# Mutating a minibinder against a bacterial periplasmic/secreted protein

Target, a bacterial periplasmic/secreted protein or one domain of it: MHTQPKNPVSEALKGAVAGAAGVWAMDRVGWYMYRREDASTIQRELAARPGGLDPAHNIANRLAGALGTELNPRQPNPWGVAAHFALGVLPGALYGVLRHRVKELPKAQGFVYGAGLFVLNDEIVNAALKLSGPPQAYPWQAHVRGLVSHIVLGMVTDAVLRVMDRELHPVPVEQVSRST

Starting binder, 74 residues: MKFNEIYEIAEKRFEELLEELDKEYGLSKLQKFFLRFAFEQLAGEELYQKYANGEKMDKEEIIKFIEKFIKKLV

Co-folded model of the target and the binder:
Amino acid sequence: MHTQPKNPVSEALKGAVAGAAGVWAMDRVGWYMYRREDASTIQRELAARPGGLDPAHNIANRLAGALGTELNPRQPNPWGVAAHFALGVLPGALYGVLRHRVKELPKAQGFVYGAGLFVLNDEIVNAALKLSGPPQAYPWQAHVRGLVSHIVLGMVTDAVLRVMDRELHPVPVEQVSRST
Amino acid sequence: MKFNEIYEIAEKRFEELLEELDKEYGLSKLQKFFLRFAFEQLAGEELYQKYANGEKMDKEEIIKFIEKFIKKLV
Repeated sequence: MHTQPKNPVSEALKGAVAGAAGVWAMDRVGWYMYRREDASTIQRELAARPGGLDPAHNIANRLAGALGTELNPRQPNPWGVAAHFALGVLPGALYGVLRHRVKELPKAQGFVYGAGLFVLNDEIVNAALKLSGPPQAYPWQAHVRGLVSHIVLGMVTDAVLRVMDRELHPVPVEQVSRST
Repeated sequence: MKFNEIYEIAEKRFEELLEELDKEYGLSKLQKFFLRFAFEQLAGEELYQKYANGEKMDKEEIIKFIEKFIKKLV
């Protein structure tokens, strides 16, 4: 018997909300580190980026090109903003569902999720799809920032999901509190 | 001027203008969240590109840049 049905849609929505908070937290740490890098590090990172843009903007530019829309491929644009937000929200939705099925995924309070997402997406998939330059072209500071920021993403996403689990679950019918 | 200082000037001006927009239009918390997110990912990234490319910007140029950015959003 199922004591509490786990609706995948509900868990995905909770994960999406948590992922939005996660990308916000990630960007706080990421921009803190990014703003304090020296000029030569910044220049090297920009030179490594396809079009001088992060992977989210490169995704947006490819989709715009496929739709025949003219975007400046070297300038940030609102579609890139939407893509950047989605890169926290969509994995967060998936995490909300999969955290119940894959025991290793939520381990260490979202640390494994965040670090795994960084390695899989940022170091492998983005480079393979040429959404980022090859990893060796980037300064080591970019790799550290990426890893730290994604660990923050994973841990904040997980923490918010745990808060939502407490706040959104109905109180059991049985009264458990008594005066003592 | 370091990039952090450029960003601080830009962020301060953006927050001032965001407050004016809120007073004029009555922005929700969610709208302000997305506008701050857009500031970072659009204006912040453009300033990063300018800085990396060696463009010099004094305080007045940074302020004008942000004022133009906000007008494009509205």

## The site

The target offered a largely helical surface, with aromatic side chains (Trp24, Trp31, Tyr34, Phe85), charged ones (Asp27, Arg28, Arg35, Arg49) and nonpolar patches around Ile42 and Pro76. Binder helix 1 lay against target Trp31 and Arg35, while helix 2 covered the rest of the site.

All structures and outcomes here were computed predictions, with nothing measured in a lab. Each variant was made from, and compared with, the best binder so far, called the working design.

## Variant 1: Glu40→Arg, Glu45→Gly, Gln49→His

This variant's predicted grip on the target was far looser than before. Binder Glu40 and Glu45 had formed salt bridges with target Arg28 and Arg49, respectively, and binder Gln49 had hydrogen-bonded to the target backbone. No reliable bound structure emerged. Charge reversal and a helix-weakening glycine were both plausible causes, and the starting design was kept.

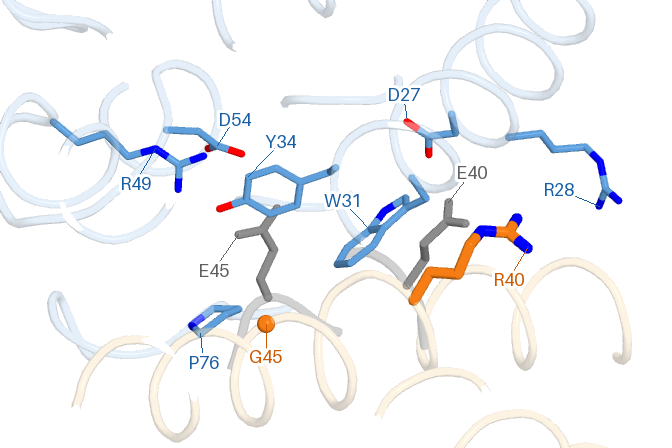
Glu40→Arg and Glu45→Gly, with old side chains gray, new ones orange and target residues, including Arg28, Trp31 and Arg49, blue. Here and below, any dashes link polar atoms that lie close in one sampled model; the text goes by what most predictions agree on, which may be fewer bonds.

## Variant 2: Glu11→Arg, Phe34→Leu, Glu40→Trp

According to the structural model, these mutations greatly decreased binding. Binder Glu11 had only grazed target Arg35, while binder Phe34 had rested on target Phe85. The variant could not be placed with confidence. Losing the Glu40 salt bridge to target Arg28 may have mattered, but that change was not isolated.

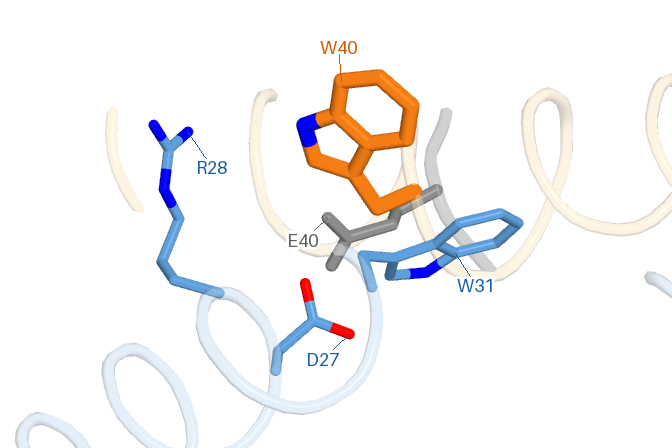
Glu40→Trp with target Asp27, Arg28 and Trp31.

## Variant 3: Phe37→Met, Ala38→Tyr, Gln41→Ser

This trio was worth a look because it severely impaired predicted binding. Binder Phe37 and Gln41 had both covered target Val81 and His84, with binder Ala38 at the fringe. Replacing a ring and shortening a side chain might have undone that packing, although the new binding geometry was too uncertain to tell.

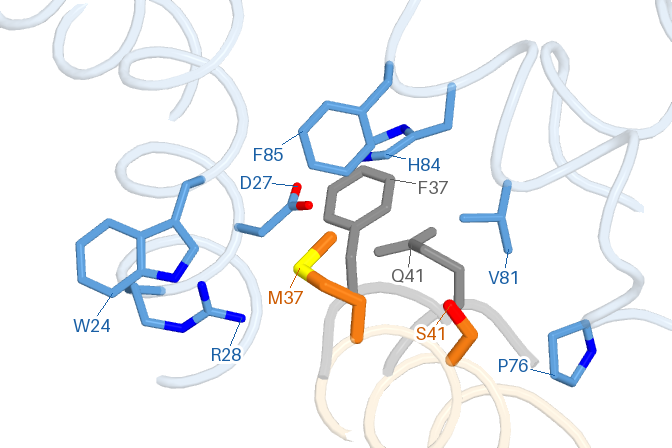
Phe37→Met and Gln41→Ser with target Val81, His84 and Phe85.

## Variant 4: Asn4→Leu

Asn4→Leu was predicted to give a far poorer binder than the working design. The asparagine had both touched and hydrogen-bonded to target Arg35. Leucine is similar in size, but its side chain cannot hydrogen-bond. This suggested that the polar contact mattered, though there was no dependable new complex to inspect.

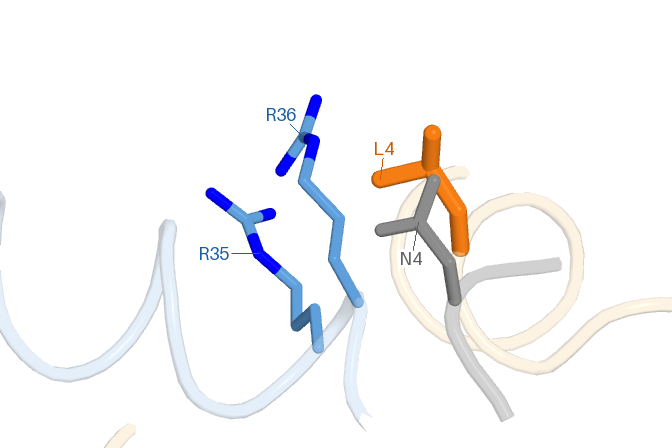
Asn4→Leu with target Arg35 and Arg36.

## Variant 5: Leu42→Ile, Glu45→Met, Tyr48→Ser

The modelled grip of this variant was far tighter than before. Binder Ile42 kept leucine's contacts with target Pro76, Asn77, Pro78 and Val81. Binder Met45 still lay against target Trp31 and Pro76, but gave up glutamate's bonds to target Tyr34 and Arg49 and no longer put a negative charge near target Asp54. Binder Ser48 hydrogen-bonded to target Tyr34, without tyrosine's reach to target Ile42 and Leu46.

A neutral side chain at 45 or a smaller one at 48 may have fitted better, but no mutation could take sole credit. All three entered the working design.

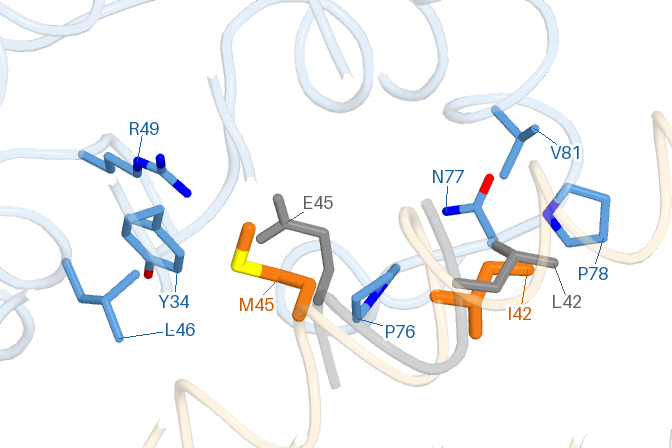
Leu42→Ile and Glu45→Met with target Tyr34, Arg49, Pro76 and Val81.

## Variant 6: Asn4→His, Phe37→Trp, Gln41→Lys

In the structural model, this combination decreased binding. Binder Trp37 gained a hydrogen bond to target Asp27, but His4 lost the side-chain hydrogen bond to target Arg35, and Lys41 lost contact with target Val81. Salt bridges from binder Glu8 and Glu11 to target Arg35 also disappeared. The losses may together have outweighed the gain.

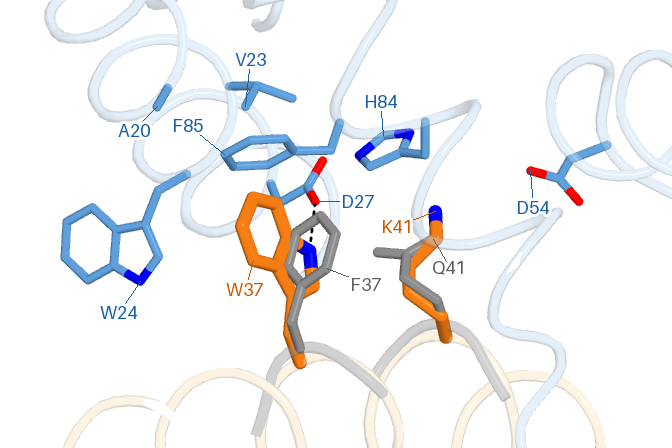
Phe37→Trp and Gln41→Lys with target Trp24, Asp27, His84 and Phe85.

## Variant 7: Phe3→Trp

Phe3→Trp deserved attention because it impaired modelled binding. Phenylalanine had nestled against target Trp31, Tyr34, Arg35 and Ile42. Tryptophan added a hydrogen bond to the backbone of target Tyr34 but no longer touched target Trp31, suggesting that the larger ring fitted less well.

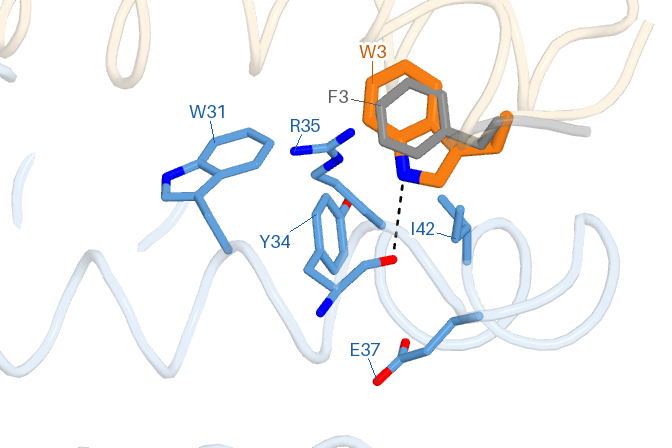
Phe3→Trp with target Trp31, Tyr34, Arg35 and Ile42.

## Variant 8: Tyr7→His, Glu46→Leu, Ser48→Ile

With these mutations, the binder was expected to be far poorer than the working design. Binder His7 hydrogen-bonded to target Arg35 but lacked tyrosine's contact with target Trp31. Binder Ile48 lost serine's hydrogen bond to target Tyr34, while Leu46 stayed on target Pro76. Binder Phe3 also came away from target Trp31, Tyr34 and Ile42, so the disturbance apparently spread beyond the mutated positions.

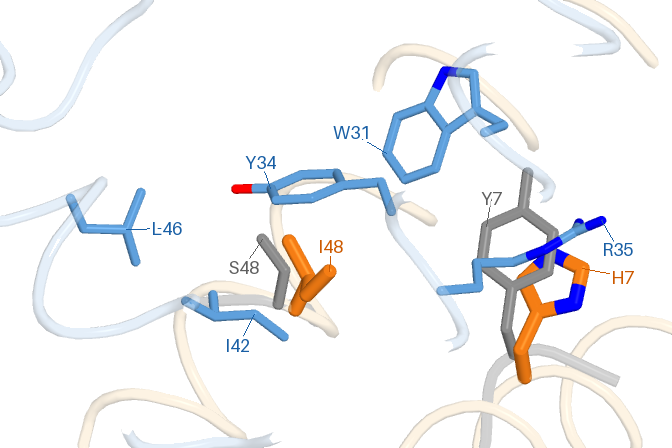
Ser48→Ile and Tyr7→His with target Trp31, Tyr34, Arg35 and Ile42.

## Variant 9: Met45→Val

The Met45→Val variant's computed grip was about as tight as before. Valine kept the contact with target Pro76 but fell short of target Trp31, so methionine's extra reach seemed dispensable. The working design retained Met45.

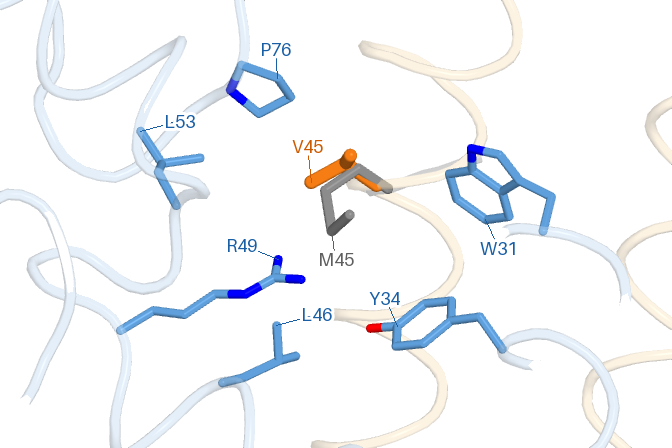
Met45→Val with target Trp31, Tyr34 and Pro76.

## Variant 10: Tyr51→Ser

According to the model, Tyr51→Ser sharply decreased binding. Tyrosine had covered target Ala39 and Ile42, whereas serine made no lasting contact. Binder Phe3 lost target Ile42 as well. This nonpolar patch probably needed a large side chain over it.

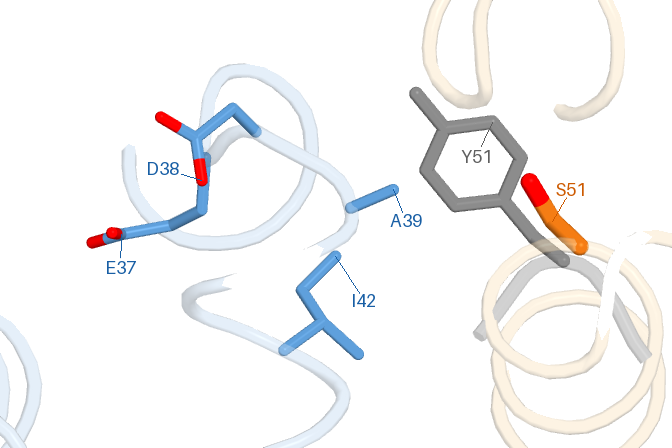
Tyr51→Ser with target Ala39 and Ile42.

## Variant 11: Phe3→Ile

Phe3→Ile merited a look because it greatly impaired predicted binding. Of phenylalanine's partners, isoleucine kept only target Ile42. Target Arg35 also lost its backbone hydrogen bond with binder Asn4 and its salt bridge with binder Glu8. Together with the tryptophan result, this suggested that binder position 3 needed phenylalanine's size and flat shape as well as its hydrophobicity.

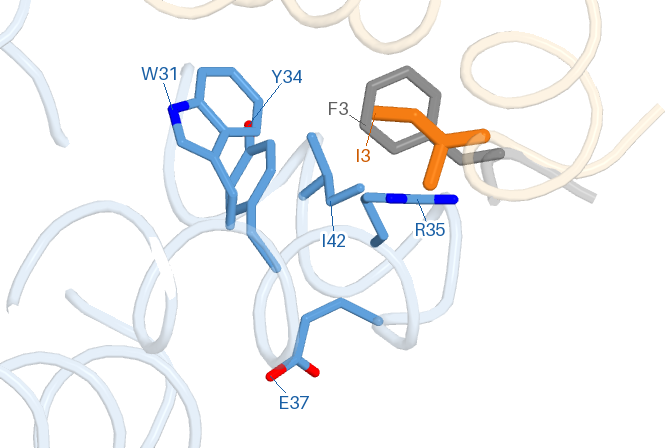
Phe3→Ile with target Trp31, Tyr34, Arg35 and Ile42.

## Variant 12: Glu8→Asp, Ala38→Trp, Gln41→Trp

This binder was predicted to be roughly on par with the working design. Binder Trp38 spread over target Pro76 to Pro78 and Val81, and binder Trp41 added target His57 and Pro76 to glutamine's contacts. Meanwhile, binder positions 8 and 11 lost their salt bridges to target Arg35. Gains and losses may have cancelled, or neither mattered much. None of the mutations was kept.

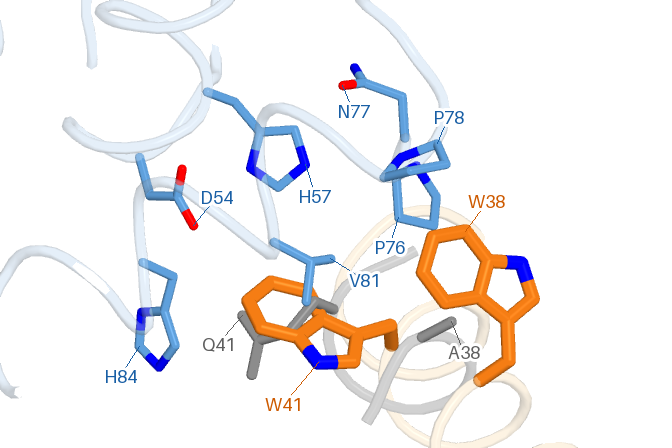
Gln41→Trp and Ala38→Trp with target His57, Pro76, Pro78 and Val81.

## Variant 13: Phe37→Tyr

The Phe37→Tyr variant's predicted grip was tighter than before. Phenylalanine had touched target Val81, His84 and Phe85. Tyrosine lay against target Trp24, Asp27 and Phe85 and hydrogen-bonded to the aspartate. Pairing a hydroxyl donor with that carboxylate probably explained the gain, which came even though binder Glu8 and Glu11 lost their salt bridges. Tyr37 joined the working design.

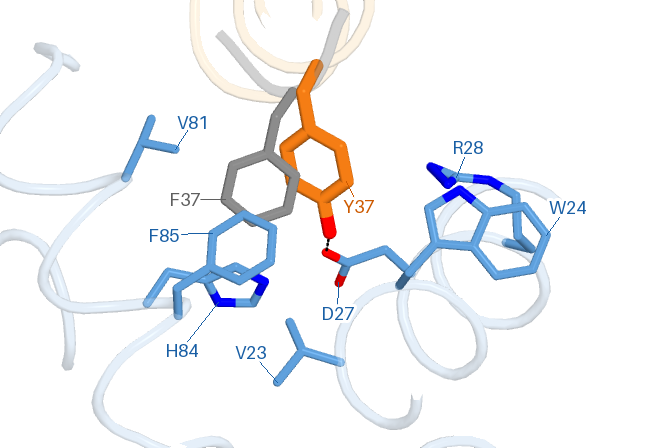
Phe37→Tyr with target Trp24, Asp27 and Phe85.

## Variant 14: Tyr7→Phe, Gln41→Ile, Ser48→Val

The structural model showed a large decrease in binding for this set. Binder Phe7 kept tyrosine's contacts. However, Gln41 in the working design now hydrogen-bonded to target Asp27, as Ser48 did to target Tyr34, and their nonpolar replacements lost both bonds. Binder Phe3 and Met45 also shed some packing. Either kind of loss could have contributed.

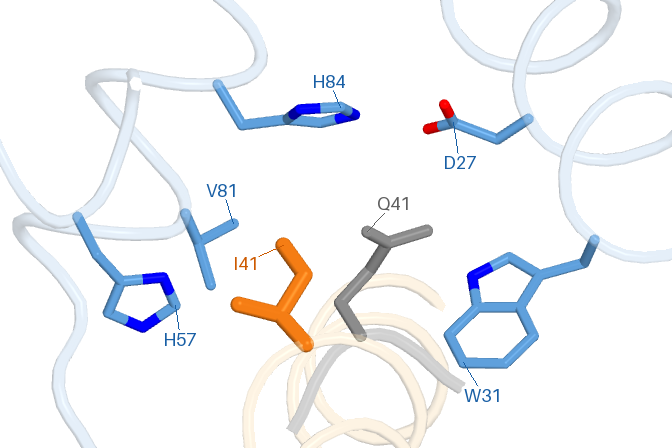
Gln41→Ile with target Asp27, Val81 and His84.

## Variant 15: Glu40→Arg, Glu46→Gln, Tyr51→Gln

These mutations were instructive because they badly impaired computed binding. Binder Arg40 turned a salt bridge with target Arg28 into a meeting of like charges. Binder Gln51 left target Ala39 and Ile42 and merely brushed target Gln43, while binder Gln46 remained on target Pro76. Repulsion and lost packing were both plausible causes.

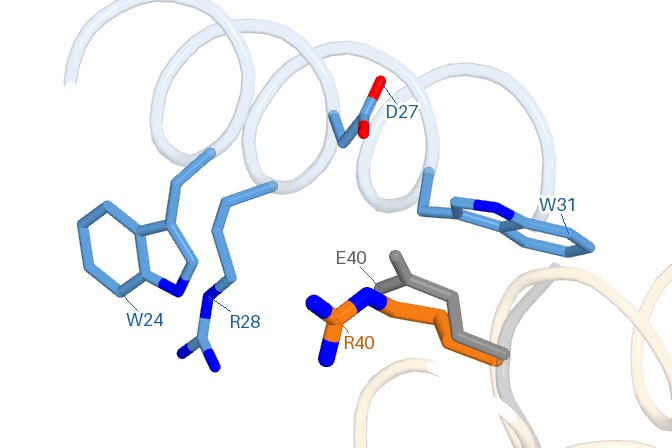
Glu40→Arg with target Asp27, Arg28 and Trp31.

## Variant 16: Glu46→Gln

Glu46→Gln alone left expected binding about level with the working design. Glutamine stayed against target Pro76 and added a hydrogen bond to target Gln75, to no evident benefit. This pointed to the other two mutations as the source of the previous variant's decline. The binder kept Glu46.

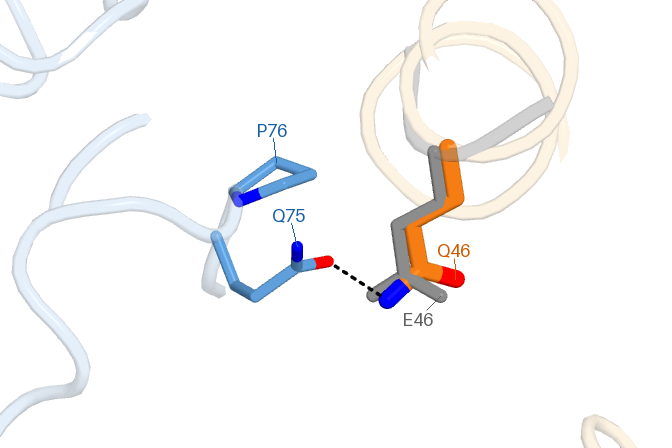
Glu46→Gln with target Gln75 and Pro76.

## The final design

The best design combined Leu42→Ile, Glu45→Met, Tyr48→Ser and Phe37→Tyr, and was predicted to bind far better than the start, with a confidently modelled interface.

Final sequence: MKFNEIYEIAEKRFEELLEELDKEYGLSKLQKFFLRYAFEQIAGMELSQKYANGEKMDKEEIIKFIEKFIKKLV

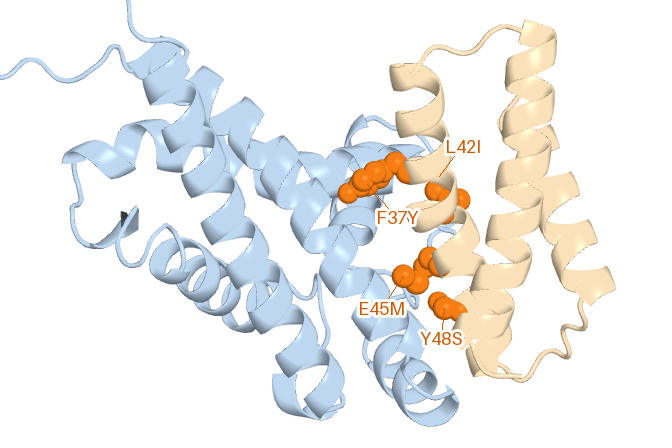
The final complex, with the target pale blue, the binder pale orange and the side chains that differ from the start as orange spheres.

## What this target wanted from a binder

The predictions favored well-fitted aromatic anchors: binder Phe3 against target Trp31, Tyr34, Arg35 and Ile42, binder Tyr51 over target Ala39 and Ile42, and binder Tyr37 offering its hydroxyl to target Asp27. They also favored a hydrogen bond from binder Asn4 to target Arg35.

Binder Ile42, Met45 and Ser48 were favored as a group, with valine serving about as well at 45. The case for an acidic Glu40 facing target Arg28, and for a small, polar Ser48 beside target Tyr34, rested only on combined mutations. Binder position 46 accepted glutamate or glutamine.

The predictions argued against enlarging or removing the ring at binder position 3, shrinking 51, or putting leucine at 4. Less directly, they warned against arginine or tryptophan at 40 and branched nonpolar side chains at 48. Extra contacts alone did not guarantee tighter predicted binding.